Client: The target is a Roadblock/LAMTOR2 domain-containing protein from Bacteria candidate phyla.

Target sequence: MEDIGNILKEIGEKIPGCEFVSLVGKDGLTVLSHTIETRYDTGLVDAEMANIFNACRMAESGIGLKKQVELIWVTGSNFFVLYPIGDDYFLYMVLGVERSNPGLARVELRRASKRIKEFITG

Starting minibinder: EEEILEAKIPVAKDGRSVLINVSQLNEVEETEEADEAEAEVTNQVVELGQKYLAEGYAVIIAVETKRRR

Consultant: All the structures and outcomes we discuss are computed predictions, not experimental measurements.

Client: The binder's Gln24 grazes target Arg106, and its loop residue Glu30 forms a salt bridge with target Lys114. Can I order Gln24Glu + Glu30Val without worrying about losing binding?

Consultant: No, binding is predicted to drop, so the starting design remains the parent. Glu24 finds no steady partner, and Val30 only brushes target Lys114. Losing the salt bridge is a plausible cost, though either mutation could contribute.

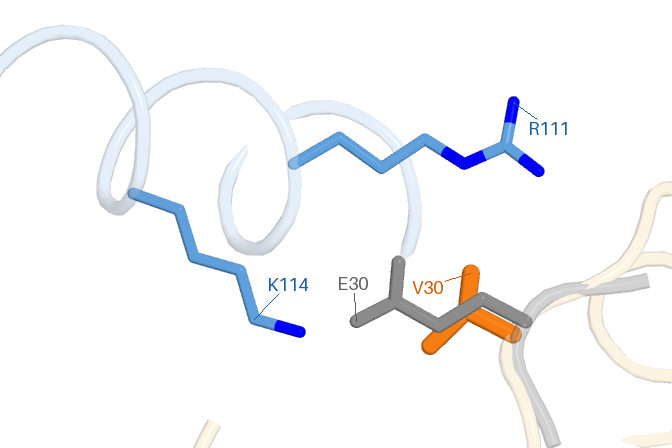
Glu30Val with target Arg111 and Lys114, showing the old side chain in gray, the new one in orange and target residues in blue. Here and below, any dashes link polar atoms that lie close in one sampled model; the text counts only contacts that most of the models share.

Client: Binder Pro10, in strand 1, has no steady target contact, while Ile60, in strand 3, skims target Leu71, Ile72 and Trp73. What would you expect Pro10Ile + Ile60Leu to do to binding?

Consultant: I expect it to strengthen binding, and this variant becomes the parent. Leu60 rests against target Trp73, while binder Glu38 gains contact with target Val107 and binder Thr65 hydrogen-bonds to target Arg106. Leucine may fit the aromatic ring better. Ile10 stays off the target, but replacing proline could steady its strand.

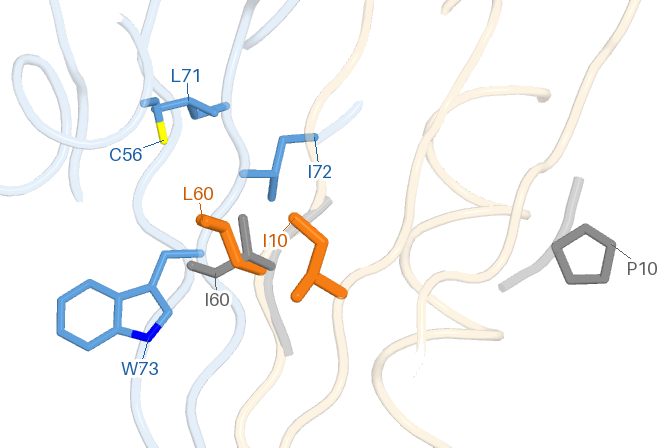
Ile60Leu and Pro10Ile, with target Cys56, Leu71, Ile72 and Trp73.

Client: In the binder's helix, Glu38 pairs with target Arg106 and Arg110, and Leu53 touches target Val74 and Thr75. Leu60 has that new Trp73 contact. Should I expect Glu38Arg + Leu53Met + Leu60Ala to boost binding?

Consultant: No, expect a decline, so the parent stays. Met53 keeps the same neighbors, but Arg38 faces two positive arginines and Ala60 no longer reaches target Trp73. Repulsion and lost packing probably outweigh the hydrogen bonds that binder Asn26 gains.

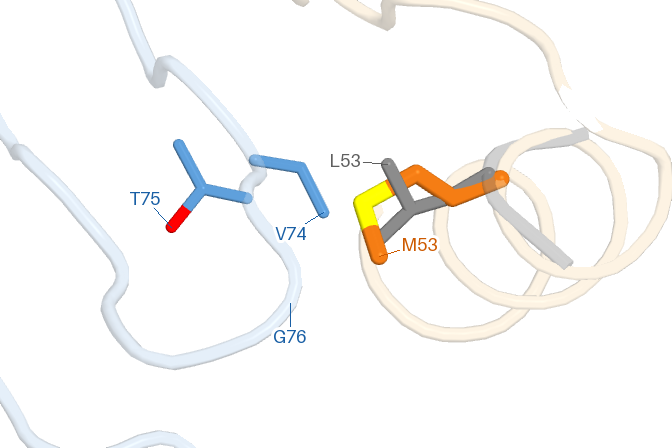
Leu53Met with target Val74, Thr75 and Gly76.

Client: Binder Ala39 lies against target Gly103, and Val46 against target Ile72, Phe79 and Pro102. Binder Ile61 pairs its backbone with target Ile72 and also touches Val74. Can I order Ala39Leu + Val46Phe + Ile61Ala without losing binding?

Consultant: No, predicted binding falls sharply, and we keep the parent. No reliable bound arrangement emerges, so contacts cannot explain this. Two bulkier helix residues might crowd the target while alanine removes packing from the strand.

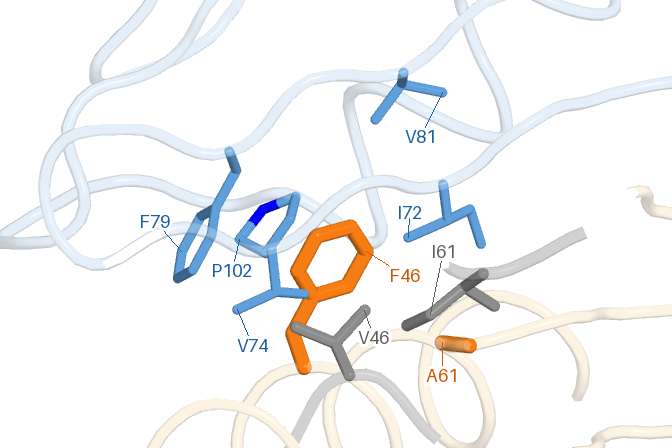
Val46Phe and Ile61Ala with target Ile72, Val74, Phe79, Val81 and Pro102.

Client: Binder Glu38 has its arginine salt bridges, and Val63 makes a backbone hydrogen bond with target Glu70. What would Glu38Gln + Val63Arg do to binding, if anything?

Consultant: Weaken it, by the prediction, so neither is kept. Gln38 retains only a hydrogen bond to target Arg106. Arg63 gains a salt bridge with target Glu70 and a backbone bond with Val69, but sits near the positive Arg106. Both replacements at position 38 suggest that this patch prefers an acid.

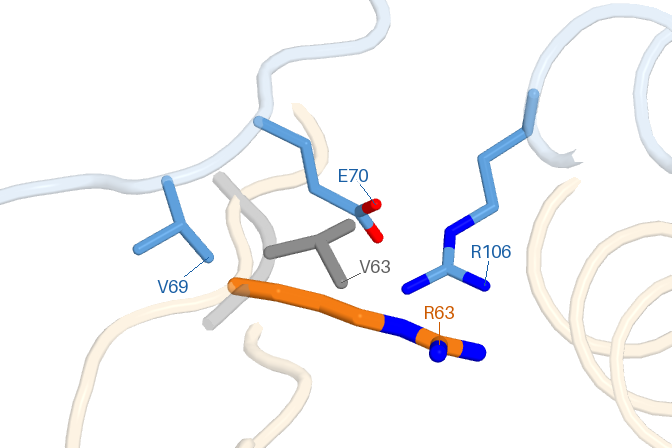
Val63Arg with target Val69, Glu70 and Arg106.

Client: Asn43, in the binder's helix, hydrogen-bonds to target Asn101 and the Gly103 backbone, and touches Pro102. Binder Leu53 meets target Val74 and Thr75. Should I expect a boost from Asn43Tyr + Leu53Phe?

Consultant: No, expect a steep decline, leaving the parent in place. The binder cannot be placed with confidence, so any reason is tentative. Tyrosine may be too large to reproduce asparagine's close hydrogen bonds.

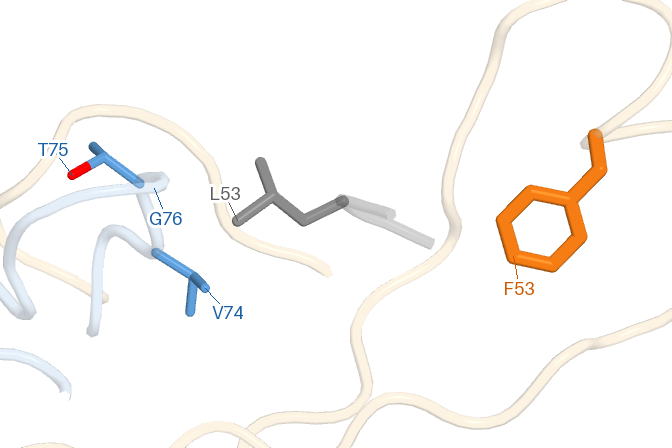
Leu53Phe, with the variant laid onto the parent's pose, beside target Val74, Thr75 and Gly76.

Client: Starting from those same contacts, can I safely order Asn43Glu + Leu53Ile?

Consultant: No, modelled binding is far weaker, and the parent stands. Again there is no trustworthy pose. Glutamate lacks asparagine's side-chain hydrogen-bond donor, and isoleucine branches close to the helix backbone. Either could matter.

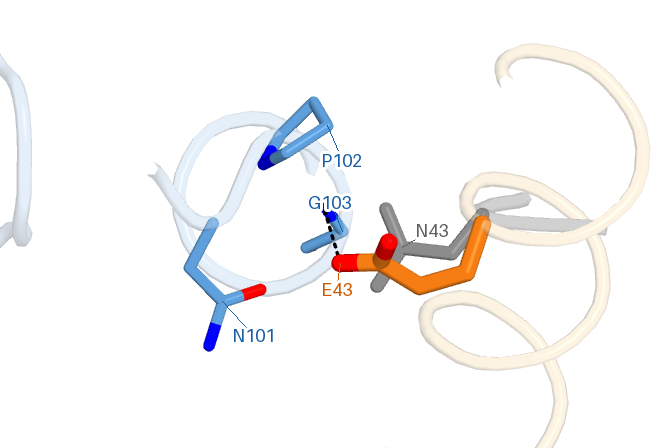
Asn43Glu with target Asn101, Pro102 and Gly103.

Client: In the binder's helix, Glu32 has no steady partner, while Thr42 touches target Gly103 and hydrogen-bonds to Arg106. What do you expect from Glu32Asp + Thr42Ala?

Consultant: I expect weaker binding, so we leave both behind. Asp32 gains a salt bridge with target Arg111, but Ala42 hardly reaches its neighbors. Losing threonine's hydroxyl and packing probably costs more than the new charge pair returns.

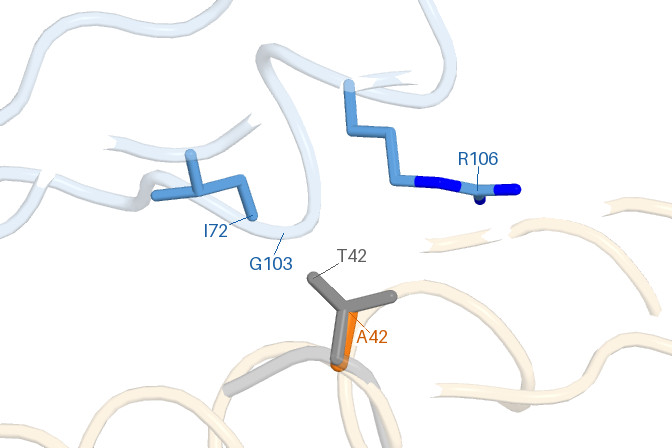
Thr42Ala with target Ile72, Gly103 and Arg106.

Client: Binder Glu3, in strand 1, has no steady target contact. Asp35, in the helix, touches target Val107 and forms a salt bridge with Arg111. Should I expect Glu3Leu + Asp35Phe to boost binding?

Consultant: Yes, a boost is predicted, and this becomes the parent. Phe35 lies against target Val107 and Arg111, while Leu3 stays off the interface. Covering valine and arginine's long side chain with a ring may repay the loss of the salt bridge and of binder Thr65's hydrogen bond, though Leu3 could also contribute.

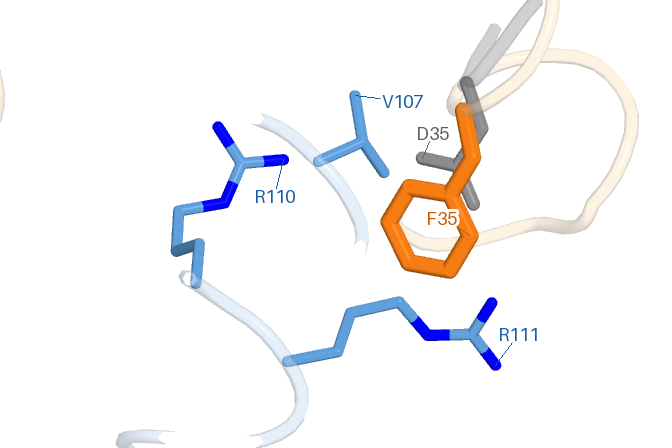
Asp35Phe with target Val107, Arg110 and Arg111.

Client: Binder Ile61 pairs with target Ile72 and touches Val74, while Thr65 now only grazes target Gln68, Glu70 and Arg106. Can I order Ile61Phe + Thr65Trp without losing binding?

Consultant: No, a large loss is predicted, so the parent is unchanged. The binder shifts, neither new ring holds a steady contact, and binder Val59 loses its backbone bond to target Val74. The bulky rings probably disrupt the pairing between binder and target strands.

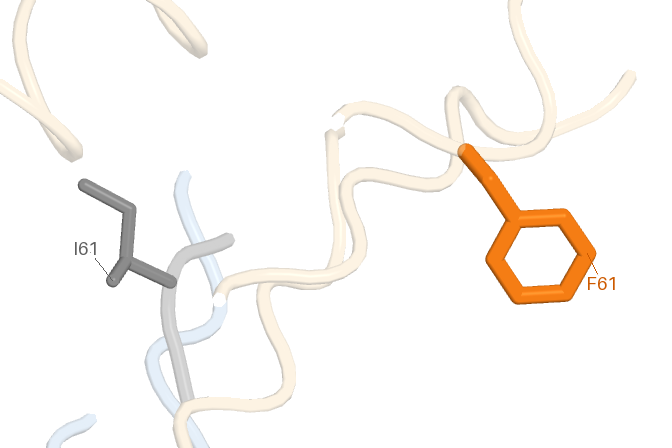
Ile61Phe, with the parent laid onto the new pose and no target residue close enough to draw.

Client: In this parent, Glu32 forms a salt bridge with target Arg111, and Leu60 rests on target Leu71 and Trp73. What would Glu32Gln + Leu60Asn do?

Consultant: Weaken predicted binding greatly, so neither carries forward. Gln32 only brushes target Arg111, and Asn60 keeps target Leu71 but loses Trp73. A polar amide probably suits that hydrophobic surface poorly, and the lost salt bridge may add to the cost.

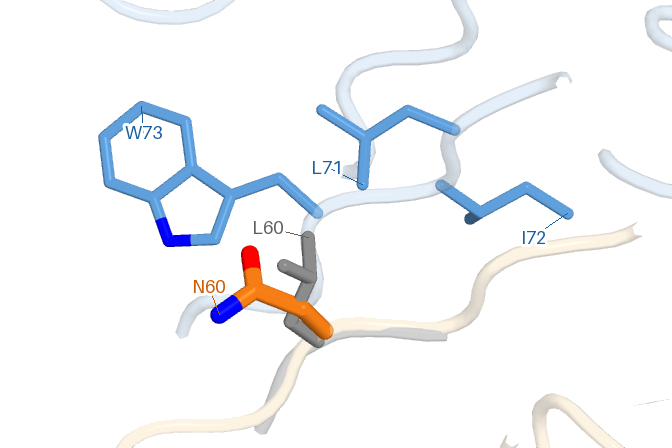
Leu60Asn with target Leu71, Ile72 and Trp73.

Client: Binder Val46 nestles among target Ile72, Phe79 and Pro102, and Leu53 touches target Thr75. Should I expect Val46Met + Leu53Ile to help binding?

Consultant: No, expect a large decline, and keep the parent. The placement is too uncertain to read contacts. Like phenylalanine, methionine may be too big for position 46, but Leu53Ile also appeared in an earlier variant that fared badly.

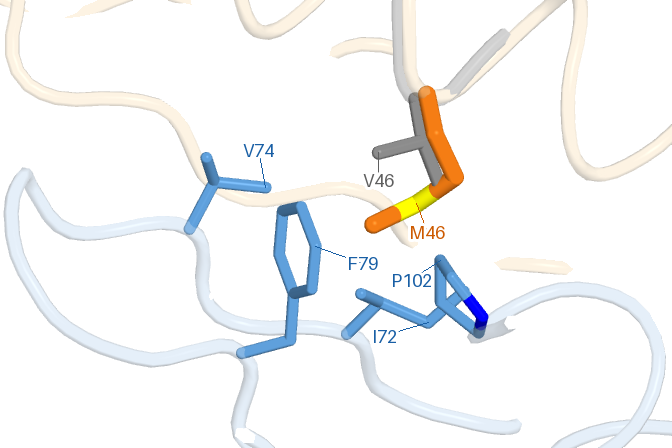
Val46Met with target Ile72, Val74, Phe79 and Pro102.

Client: Binder Gln50 leans on target Phe79, and Val59 meets target Val74 through both packing and a backbone hydrogen bond. Can I order Gln50Lys + Val59Phe without worry?

Consultant: No, computed binding drops, so the parent stays. The binder sits differently, with Lys50 just skimming target Val74 and Phe79 and Phe59 making no lasting contact. This end of the paired strand may need a compact side chain.

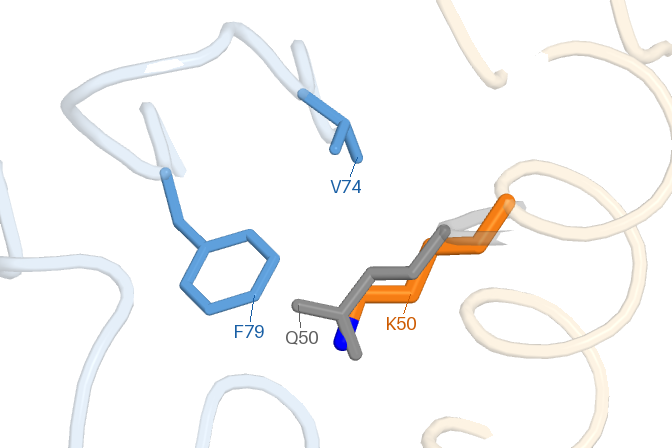
Gln50Lys with target Val74 and Phe79.

Client: Binder Ala7, in strand 1, has no steady target contact, and binder Lys66, in strand 3, grazes the target's own Lys66. What do you expect from Ala7Phe + Lys66Asp?

Consultant: I expect stronger binding, and both join the parent. Asp66 settles against target Lys66, and binder Val63 gains target Arg106, although binder Ile61 loses target Val74. Removing a like charge might help, or Phe7, which stays off the target, might support the binder's fold.

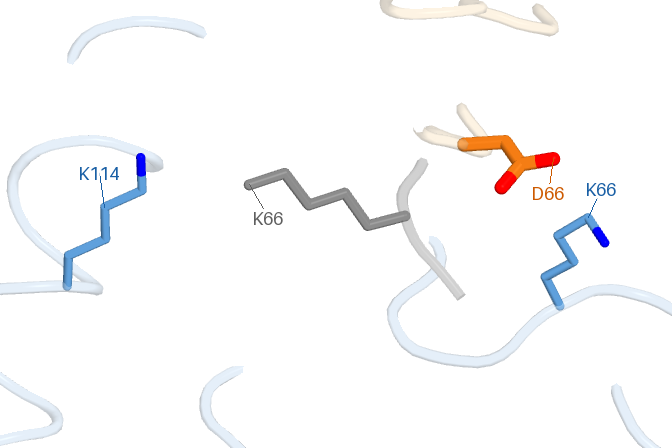
Binder Lys66Asp with target Lys66 and Lys114.

Client: The binder's loop residue Val28 and helix residue Gln44 lack steady target contacts, and Asp66 touches target Lys66. Should I expect Val28Ala + Gln44Arg + Asp66Arg to boost binding?

Consultant: Yes, predicted binding improves, and all three carry forward. None of the new residues holds a steady target contact, so the interface does not explain the gain. It also casts doubt on any need for negative charge at binder position 66.

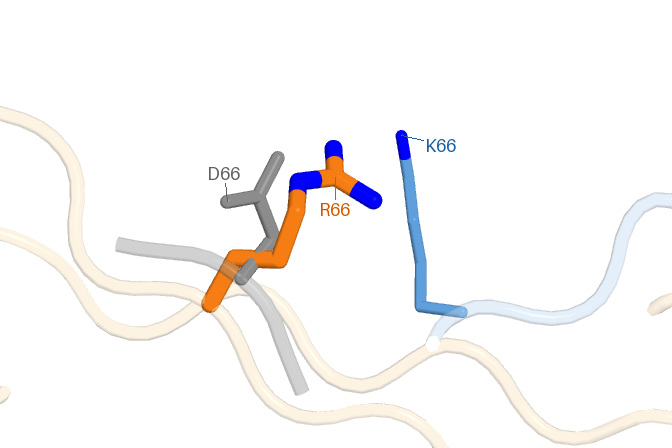
Binder Asp66Arg with target Lys66.

Client: Binder Phe35 covers target Val107 and Arg111, while Ala62, in strand 3, lightly touches target Leu65, Val69, Glu70 and Leu71. Can I order Phe35Asp + Ala62Arg without losing binding?

Consultant: No, binding is predicted to fall steeply, so we keep the parent. Asp35 forms salt bridges with target Arg110 and Arg111, and Arg62 forms one with target Glu60. However, the ring's packing is gone, binder Glu32 loses its salt bridge, and binder Val63 and Glu64 lose some packing. The new charge pairs apparently cannot compensate.

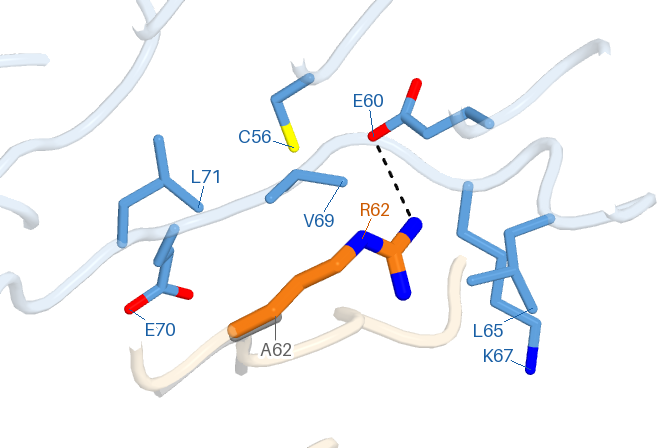
Ala62Arg with target residues including Glu60, Leu65, Val69, Glu70 and Leu71.

Client: Binder Lys8 brushes target Leu65, Glu30 pairs with target Lys114, and Gln50 rests on target Phe79. What would Lys8Val + Glu30Tyr + Gln50Ile do to binding?

Consultant: Weaken it greatly in the prediction, so none is adopted. Val8 has no steady contact, Tyr30 hydrogen-bonds to target Lys114, and Ile50 still meets target Phe79. As with Glu30Val, the missing salt bridge is a suspect, though the contacts hardly explain so large a drop.

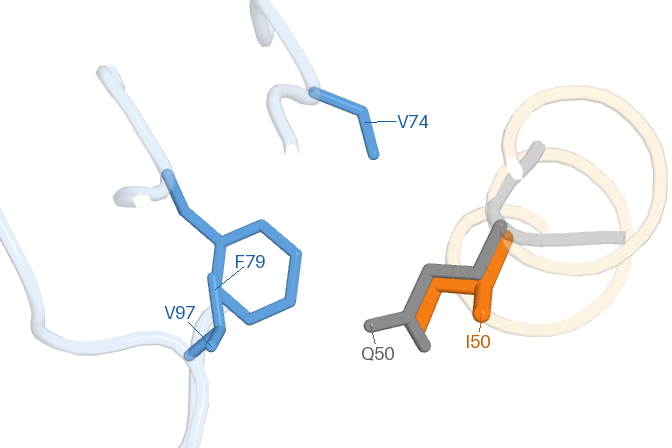
Gln50Ile with target Val74, Phe79 and Val97.

Client: Binder Leu3 is off the interface, while Glu64, in strand 3, touches target Lys66 and hydrogen-bonds to its backbone. Should I expect a boost from Leu3Trp + Glu64Gln?

Consultant: No, expect a marked decline, and the parent stands. Gln64 loses the hydrogen bond and only grazes target Lys66 and Lys67, while Trp3 makes no steady contact. An acid probably suits that lysine-bearing loop better, though tryptophan could also disturb the binder itself.

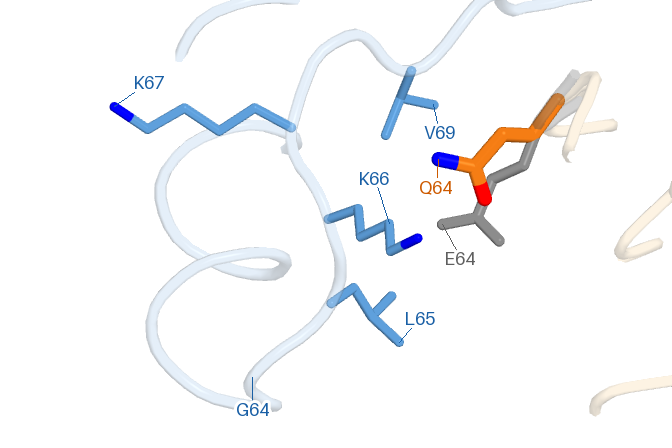
Glu64Gln with target Gly64, Leu65, Lys66, Lys67 and Val69.

Client: Which design comes out best overall?

Consultant: The current parent, which has a confidently modelled interface and is predicted to bind far better than the start. It carries Glu3Leu + Ala7Phe + Pro10Ile + Val28Ala + Asp35Phe + Gln44Arg + Ile60Leu + Lys66Arg.

Its sequence is: EELILEFKIIVAKDGRSVLINVSQLNEAEETEEAFEAEAEVTNRVVELGQKYLAEGYAVLIAVETRRRR

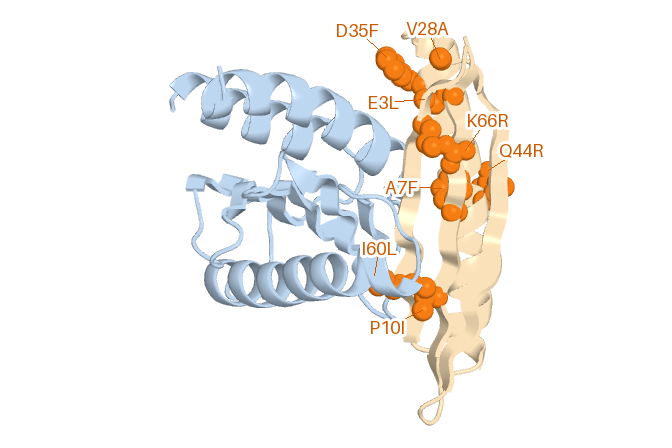
The whole final complex, with the target in pale blue, the binder in pale orange and side chains that differ from the start as orange spheres.

Client: What does this target want from a binder?

Consultant: The mutations came in groups, so individual preferences are inferences. The predictions favor a binder strand whose Val59, Ile61 and Val63 pair backbones with target Val74, Ile72 and Glu70. Along that strand, they favor leucine at 60 against target Leu71 and Trp73, and glutamate at 64 beside target Lys66.

On the binder's helix, they favor compact residues: Ala39 against target Gly103, Thr42 and Asn43 for hydrogen bonds to target Arg106 and Asn101, and Val46 among target Ile72, Phe79 and Pro102. Binder Gln50 and Leu53 extend the packing. Acids at binder positions 30, 32 and 38 match the target's positive Lys114, Arg111, Arg106 and Arg110, with an aromatic ring at 35 covering target Val107.

The predictions disfavor extra bulk at binder positions 43, 46, 59 and 61, small or polar residues at 60, and removing those acids. They also suggest that a new salt bridge seldom repays the loss of existing packing and hydrogen bonds.